Tuning a minibinder against a halobacterial FIST domain

The surface this binder covers, on a FIST domain-containing protein from Halobacteria, is a patch of methionines and aromatic residues where helices meet strands, bordered by charged side chains. The binder is a helical protein of 73 residues that lays its first helix across the patch. All structures and binding outcomes here are computed predictions, not measurements.

Target sequence, possibly one domain of the protein: MSADKRAEFLAGERTDDVALFLADSFVSNESIADYGESVPGGTLLIVSGDTGRSVFQKATGMEAMGFAKQAMGTEGDIAADLSAADCPEGDHDVEFIFAFAEEQNEEVGGLYGEGDVIHAYAYCACGTAFSHKWVAGER

Starting binder: LPPSPEIAHFIRFLRFSHKRAGLSPEELVDMVMKYLTEEEQREAVRALEEVGNYGFSDGFRRDFVRRIKRRMQ

Modelled complex:
């Protein structure tokens, strides 16, 4: 069930949802683990945008928008399956990822004219935040 | 004159927050004032007035800009 949601999200088919990766240290509640998909090192959840904003703040202590603003200033490499990332500052573990899909917008052009765009934001154990975006389904 | 990539990106996240996460105009303005510097606020206002609608309706966009400007006083 959750594996179907992840594939649908990554294909751009769930633009009302967000994706959250939470490392094991941020998943202290058994119900979070039950509603998400277990992946190496953590849990991946696909939930509505409103729910995702709430869960993210409870799990991490950060507002999603504040985190995204912090991450926007630095580009990095976030795995297409949203379960890992390469910290630009070194070989460090990712603690959490927040992602949303922006529906295709031909008025803007570029990537946004080619399909839905996945915006992903990652936070490293070293405190570095970074971002990565791509056209859904092209990775 | 388009805004910096970071400000364009932030405006897109505001749009997502409004449409998909249910944030009200007041909540969005609160986020602008909280997370953007004064210079970035001016840049965002210019972008919304002069560069594009970023997926907002014209009515919402004008009201949103008006609210930001009032808070910048």
């Amino acid at each position: 069930m959750s594996a179907d949601k992840r594939a649908e999200f990554l294909a751009g088919e769930r633009t009302d949802d967000v994706a959250l990766f939470l490392a094991d240290s941020f998943v202290s509640n058994e119900s979070i683990a039950d509603y998400g998909e277990s992946v190496p090192g953590g849990t991946l959840l696909i939930v509505s945008g409103d729910t995702g904003r709430s869960v993210f703040q409870k799990a991490t202590g950060m507002e999603a928008m504040g985190f995204a603003k912090q991450a926007m200033g630095t580009e990095g490499d976030i795995a297409a399956d949203l379960s890992a990332a390469d910290c630009p500052e070194g070989d460090h573990d990712v603690e959490f990822i927040f992602a949303f899909a922006e529906e295709q917008n031909e008025e803007v052009g570029g990537l946004y004219g080619e399909g839905d765009v996945i915006h992903a934001y990652a936070y490293c154990a070293c405190g570095t935040a970074f971002s990565h975006k791509w056209v859904a389904g092209e990775r | 004159l388009p805004p910096s990539p970071e400000i364009a990106h932030f405006i897109r996240f505001l749009r997502f927050s409004h449409k998909r996460a249910g944030l009200s105009p007041e909540e969005l303005v609160d986020m602008v004032m909280k997370y953007l510097t004064e210079e970035e606020q001016r840049e965002a206002v210019r972008a919304l007035e002069e560069v594009g609608n970023y997926g907002f309706s014209d009515g919402f966009r004008r009201d949103f800009v008006r609210r930001i400007k009032r808070r910048m006083q």

Each round mutates the best design so far and is compared with it. Mutations are always in the binder.

Round 1. A21, in the loop after the binder's first helix, only grazes target G49, D50 and R53. How does A21L alter the interaction?

Prediction: The interaction is diminished, and alanine stays. Leucine rests against target G49 and R53, but its bulk may be hard to accommodate where the loop runs close to the target.

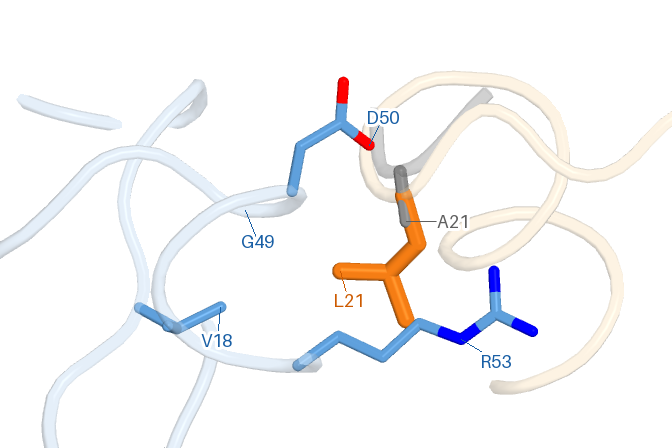
A21L, with the old side chain in gray, the new one in orange and target V18, G49, D50 and R53 in blue. Here and below, any dashes link polar atoms that lie close in one sampled model; a bond that most other predictions lack is treated as absent in the text.

Round 2. Binder R20, in the first helix, touches target T15 and D16 and forms salt bridges with D16 and E103. Is complex formation favoured or disfavoured by R20K?

Prediction: Favoured, so R20K is carried forward. Lysine keeps the salt bridges and gives up the contact with T15. Its smaller charged group may fit this acidic edge more easily than arginine's does.

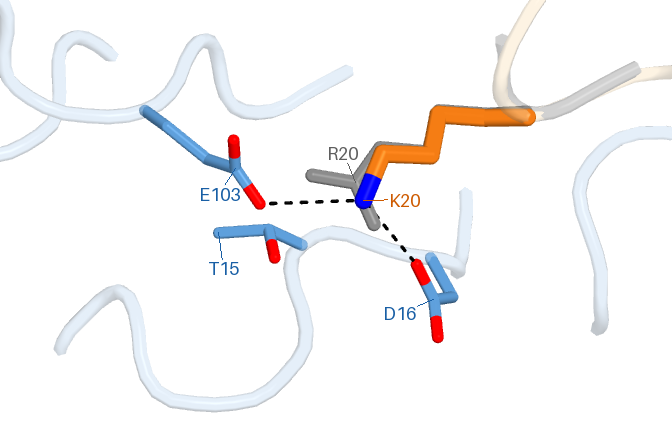
R20K beside target T15, D16 and E103.

Round 3. In the binder's first helix, F13 sits among target A64, M65, A68, M72, F98, F100 and Y121, while binder loop residue L23 leans on target R53. Is the variant with F13L and L23Y expected to be the better binder?

Prediction: Yes, and it becomes the best design so far. L13 touches just target M65, M72 and F100. Y23 hydrogen-bonds to target R53 and lies against it and M65, and binder E27 gains a salt bridge with R53. Leucine may ease crowding and tyrosine may secure the loop, but neither can be credited separately.

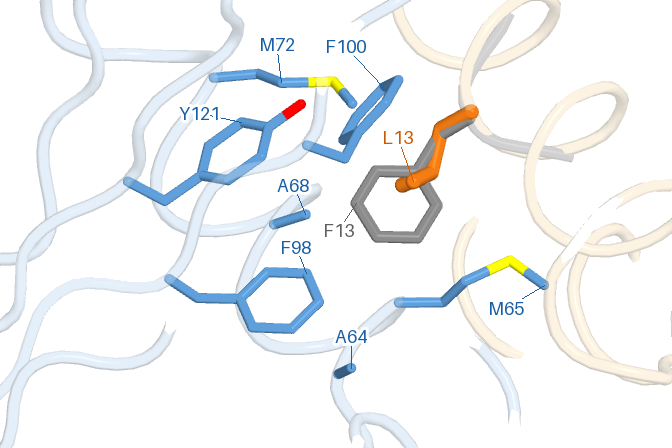
F13L among target A64, M65, A68, M72, F98, F100 and Y121.

Round 4. Binder K20 pairs its charge with target D16 and E103. If the binder carried K20N, would binding get stronger?

Prediction: No, it would stay about the same, so lysine remains. Asparagine loses the salt bridges but still touches D16 and hydrogen-bonds to the backbone of target T15. A backbone hydrogen bond to target D50 persists. Positive charge seems dispensable here, perhaps because other polar contacts compensate.

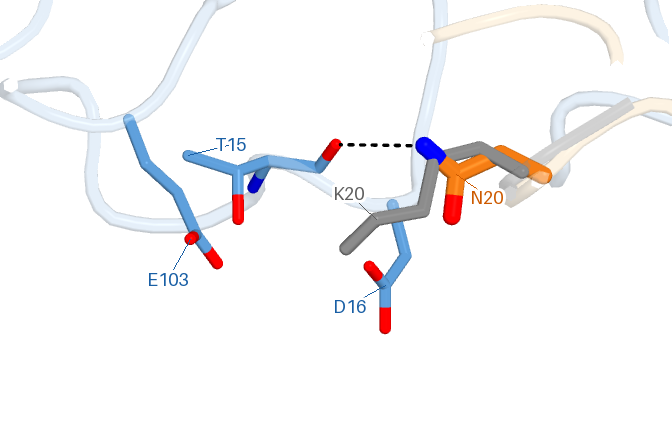
K20N beside target T15, D16 and E103.

Round 5. Binder A21 now rests on target G49. Does A21Y make the design bind better?

Prediction: No, it binds far worse, and the mutation is dropped. Tyrosine reaches target G49 and R53, but binder L13 parts from target M72, binder F16 from target V18, and binder E27 from target R53. As with leucine, size is the likely problem, with the ring apparently shifting the binder out of place.

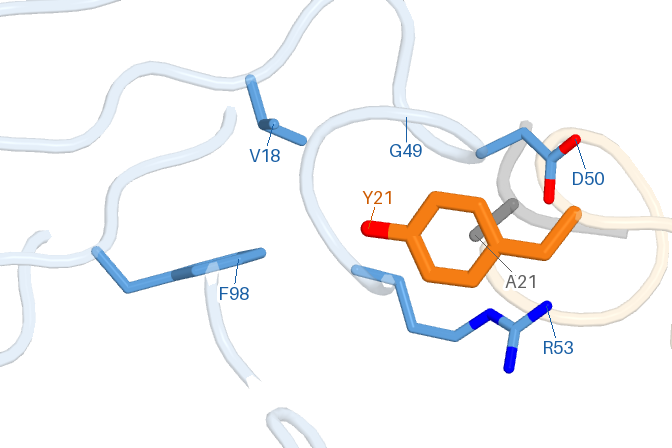
A21Y with target V18, G49, D50, R53 and F98.

Round 6. L14, in the binder's first helix, lies against target M65. What does L14K do to affinity?

Prediction: It reduces affinity sharply, so leucine stays. Lysine hardly reaches M65. Although the binder's loop gains hydrogen bonds, its L13 loses target M72 and its K34 loses the salt bridge with target E63. A charged side chain is probably a poor cover for the nonpolar methionine.

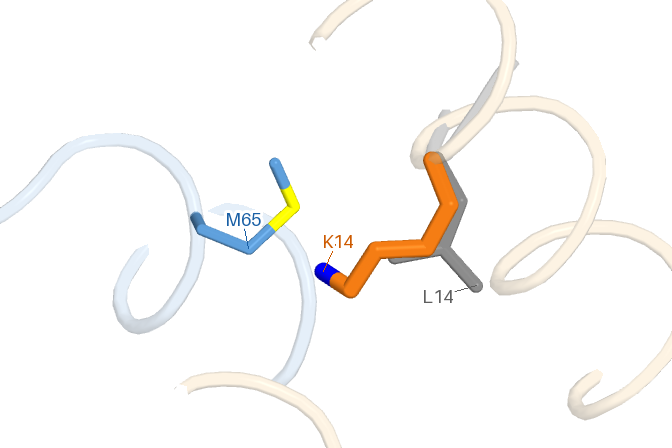
L14K next to target M65.

Round 7. Binder L13 nestles against target M65, M72 and F100. How does L13W alter the interaction?

Prediction: The interaction is greatly diminished, and leucine is retained. Tryptophan keeps those neighbours and adds target A64, A68, F98 and Y121, much like the original phenylalanine. The wider contact does not itself explain the loss, though the large ring may crowd the site.

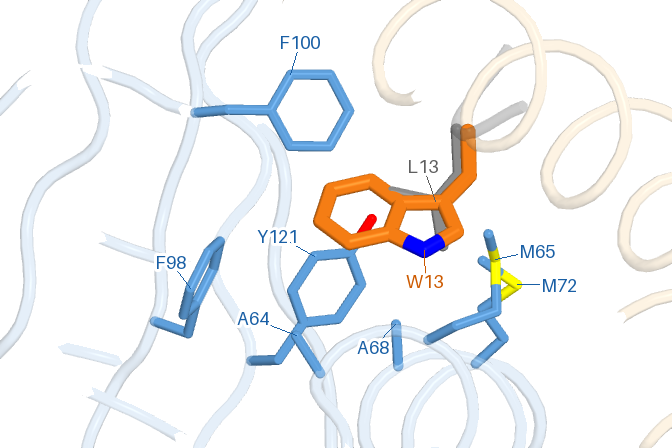
L13W among target A64, M65, A68, M72, F98, F100 and Y121.

Round 8. With binder L13 still against target M65, M72 and F100, is complex formation favoured or disfavoured by L13D?

Prediction: Disfavoured, so the mutation is set aside. Aspartate touches the same residues and hydrogen-bonds to target Y121. That bond probably cannot repay the cost of moving a charge from water into nonpolar surroundings.

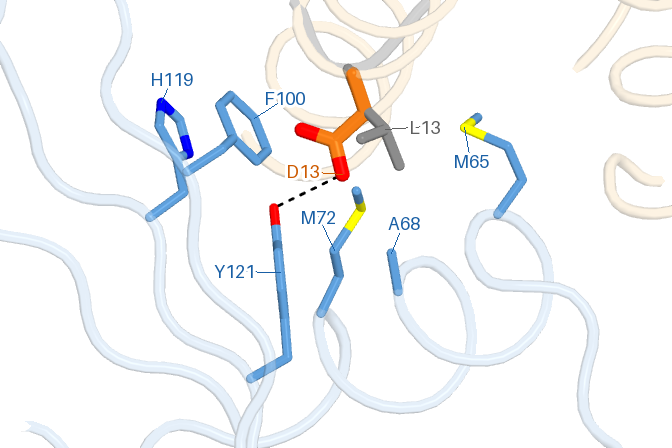
L13D with target M65, A68, M72, F100, H119 and Y121.

Round 9. E27, in the binder's second helix, forms a salt bridge with target R53. Is the E27Y variant expected to be the better binder?

Prediction: No, it is worse, and glutamate stays. Tyrosine trades the salt bridge for a hydrogen bond to target E63, which suggests that pairing with R53 is worth more.

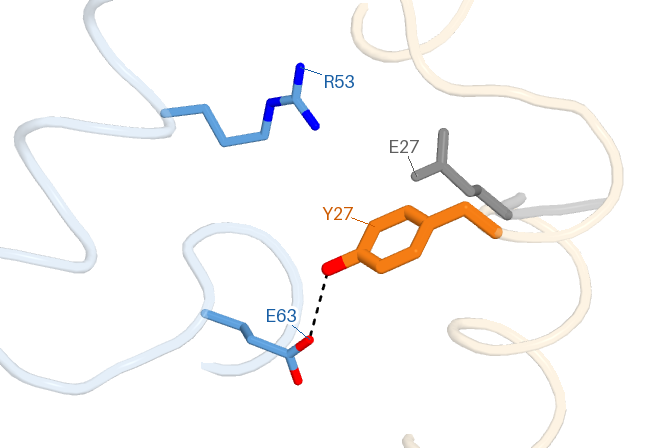
E27Y with target R53 and E63.

Round 10. In the binder's first helix, H9 touches target M72 and hydrogen-bonds to target H119 and Y121. Binder R12 lies on target Y112 and forms a salt bridge with target E102. If the binder carried H9F and R12M, would binding get stronger?

Prediction: No, it would weaken, so neither is kept. F9 contacts target M72 and K133, and M12 contacts target E102, V108 and Y112. Losing the polar bonds may be the cost, even though binder R15 now pairs with E102. The share of each mutation is unknown.

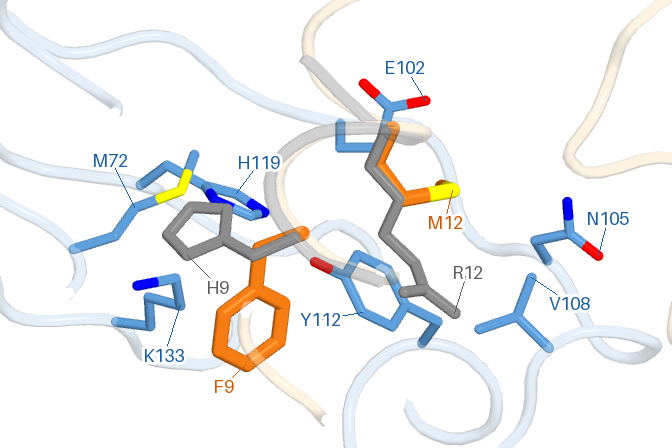
H9F and R12M with target M72, E102, V108, Y112, H119 and K133.

Round 11. Binder K20 has its salt bridges with target D16 and E103. Does K20H make the design bind better?

Prediction: No, binding stays about the same, and lysine remains. Histidine lies against target T15 and D16, hydrogen-bonding to D16 and the T15 backbone. These contacts may offset the lost salt bridges.

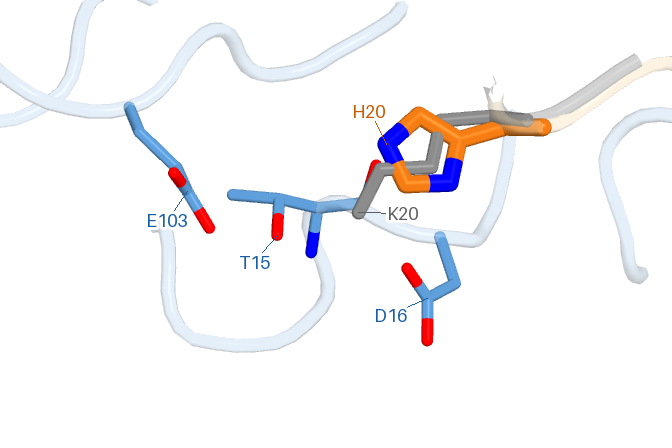
K20H beside target T15, D16 and E103.

Round 12. Y54, in a later loop of the binder, makes no lasting contact with the target. What does Y54Q do to affinity?

Prediction: It leaves affinity essentially alone and is not adopted. Glutamine hydrogen-bonds to target E107 and touches target V108, while binder L13 loses target M72. The changes may cancel, or a contact this peripheral may add little.

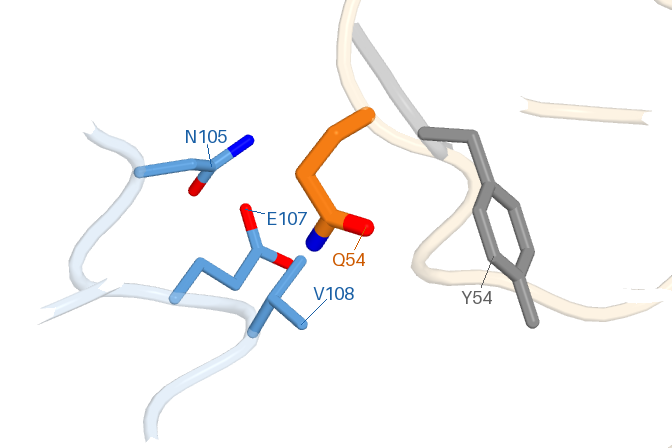
Y54Q near target N105, E107 and V108.

Round 13. Binder H9 sits against target M72, H119 and Y121, with hydrogen bonds to H119 and Y121. How does H9D alter the interaction?

Prediction: The interaction is enhanced, and H9D joins the best design so far. Aspartate gives up those hydrogen bonds, keeps M72 and forms a salt bridge with target K133, while binder L13 gains target F98. The new charge pair is the likely benefit, apparently outweighing any repulsion from binder R12, now close to K133.

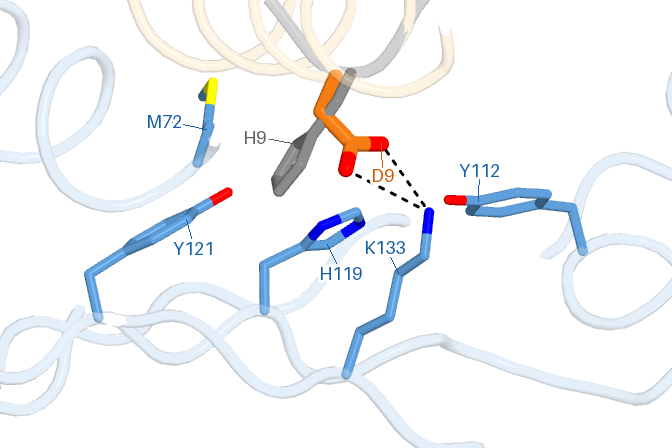
H9D with target M72, Y112, H119, Y121 and K133.

Round 14. F16, in the binder's first helix, covers target V18 and F100, and K34, in its second, pairs with target E63. Is complex formation favoured or disfavoured by F16I together with K34H?

Prediction: Strongly disfavoured, and both are dropped. I16 keeps F100 but misses V18, H34 finds no stable partner on the target, and binder L13 loses target F98. The reduced packing, the lost salt bridge or both could be responsible.

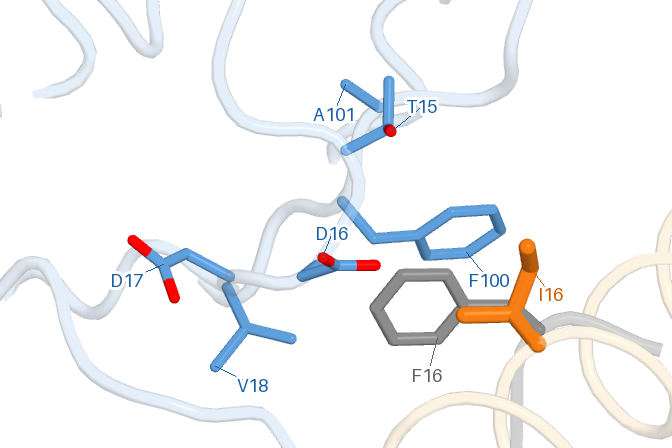
F16I with target T15, D16, D17, V18, F100 and A101.

Round 15. E6, early in the binder's first helix, touches target M72 and forms a salt bridge with target K69, while binder F16 covers target V18 and F100. Is the variant with E6A and F16V expected to be the better binder?

Prediction: No, it is worse, so neither is carried forward. A6 retains only M72 and V16 only F100, and binder K20 loses its salt bridge with target D16. Again a smaller residue at position 16 comes with a lost charge, so the cause cannot be isolated.

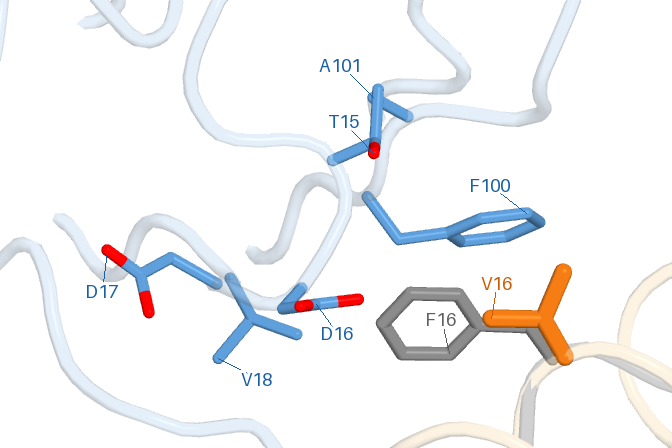
F16V with target T15, D16, D17, V18, F100 and A101.

Round 16. Binder L13 now contacts target M65, M72, F98 and F100. If the binder carried L13E, would binding get stronger?

Prediction: No, it would weaken greatly, and leucine stays. Glutamate keeps M65 and F100, leaves M72 and F98, and pairs with target R53, which loses binder E27. As with aspartate, a charge seems ill suited to this nonpolar site, and the new salt bridge merely replaces another.

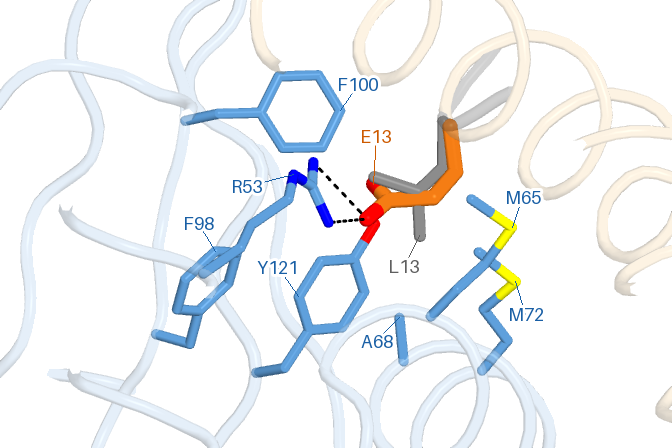
L13E with target R53, M65, A68, M72, F98, F100 and Y121.

Round 17. With D9 in the binder, its K20 still pairs with target D16 and E103. Does K20H make this design bind better?

Prediction: No, binding again stays about the same, and lysine remains. Histidine touches target T15 and D16 and hydrogen-bonds to E103 and the T15 backbone, while its own backbone bonds to target D50. Hydrogen bonds again seem able to stand in for the salt bridges.

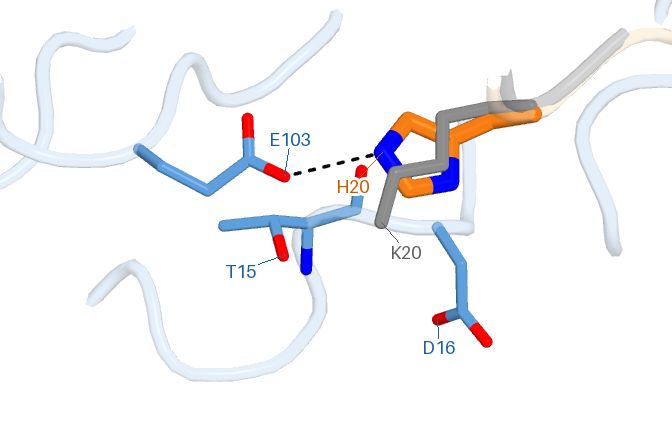
K20H near target T15, D16 and E103.

The best design overall comes from round 13 and carries H9D, F13L, R20K and L23Y. It is predicted to bind far better than the starting design, and its interface is modelled with confidence.

Final binder: LPPSPEIADFIRLLRFSHKKAGYSPEELVDMVMKYLTEEEQREAVRALEEVGNYGFSDGFRRDFVRRIKRRMQ

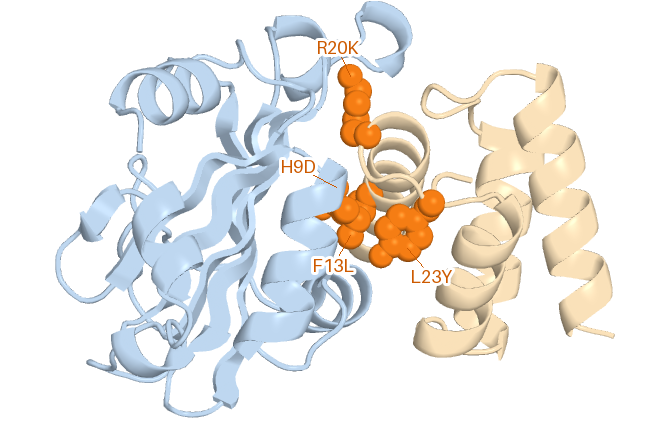
The whole final complex, with the target in pale blue, the binder in pale orange and the side chains that differ from the start as orange spheres.

The predictions favour a nonpolar centre on the binder's first helix, with L13, L14 and F16 covering target V18, M65, M72, F98 and F100. Position 13 does best with the moderate size of leucine, and position 14 prefers leucine to lysine. Phenylalanine looks worth keeping at 16, although it is only replaced alongside other mutations. In the following loop, the predictions favour a small residue at 21, and the best design has tyrosine at 23 against target R53 and M65, a change that arrives together with L13.

Around this centre, they favour complementary charges, most clearly binder D9 facing target K133 and binder E27 facing target R53. Binder E6, R12 and K34 pair with target K69, E102 and E63 respectively, though support for these comes only from paired mutations. Binder position 20 is more tolerant: lysine improves on arginine, and asparagine or histidine does about as well as lysine. The changes to avoid in the binder are tryptophan or an acid at 13, lysine at 14 and bulk at 21, even when they bring new contacts.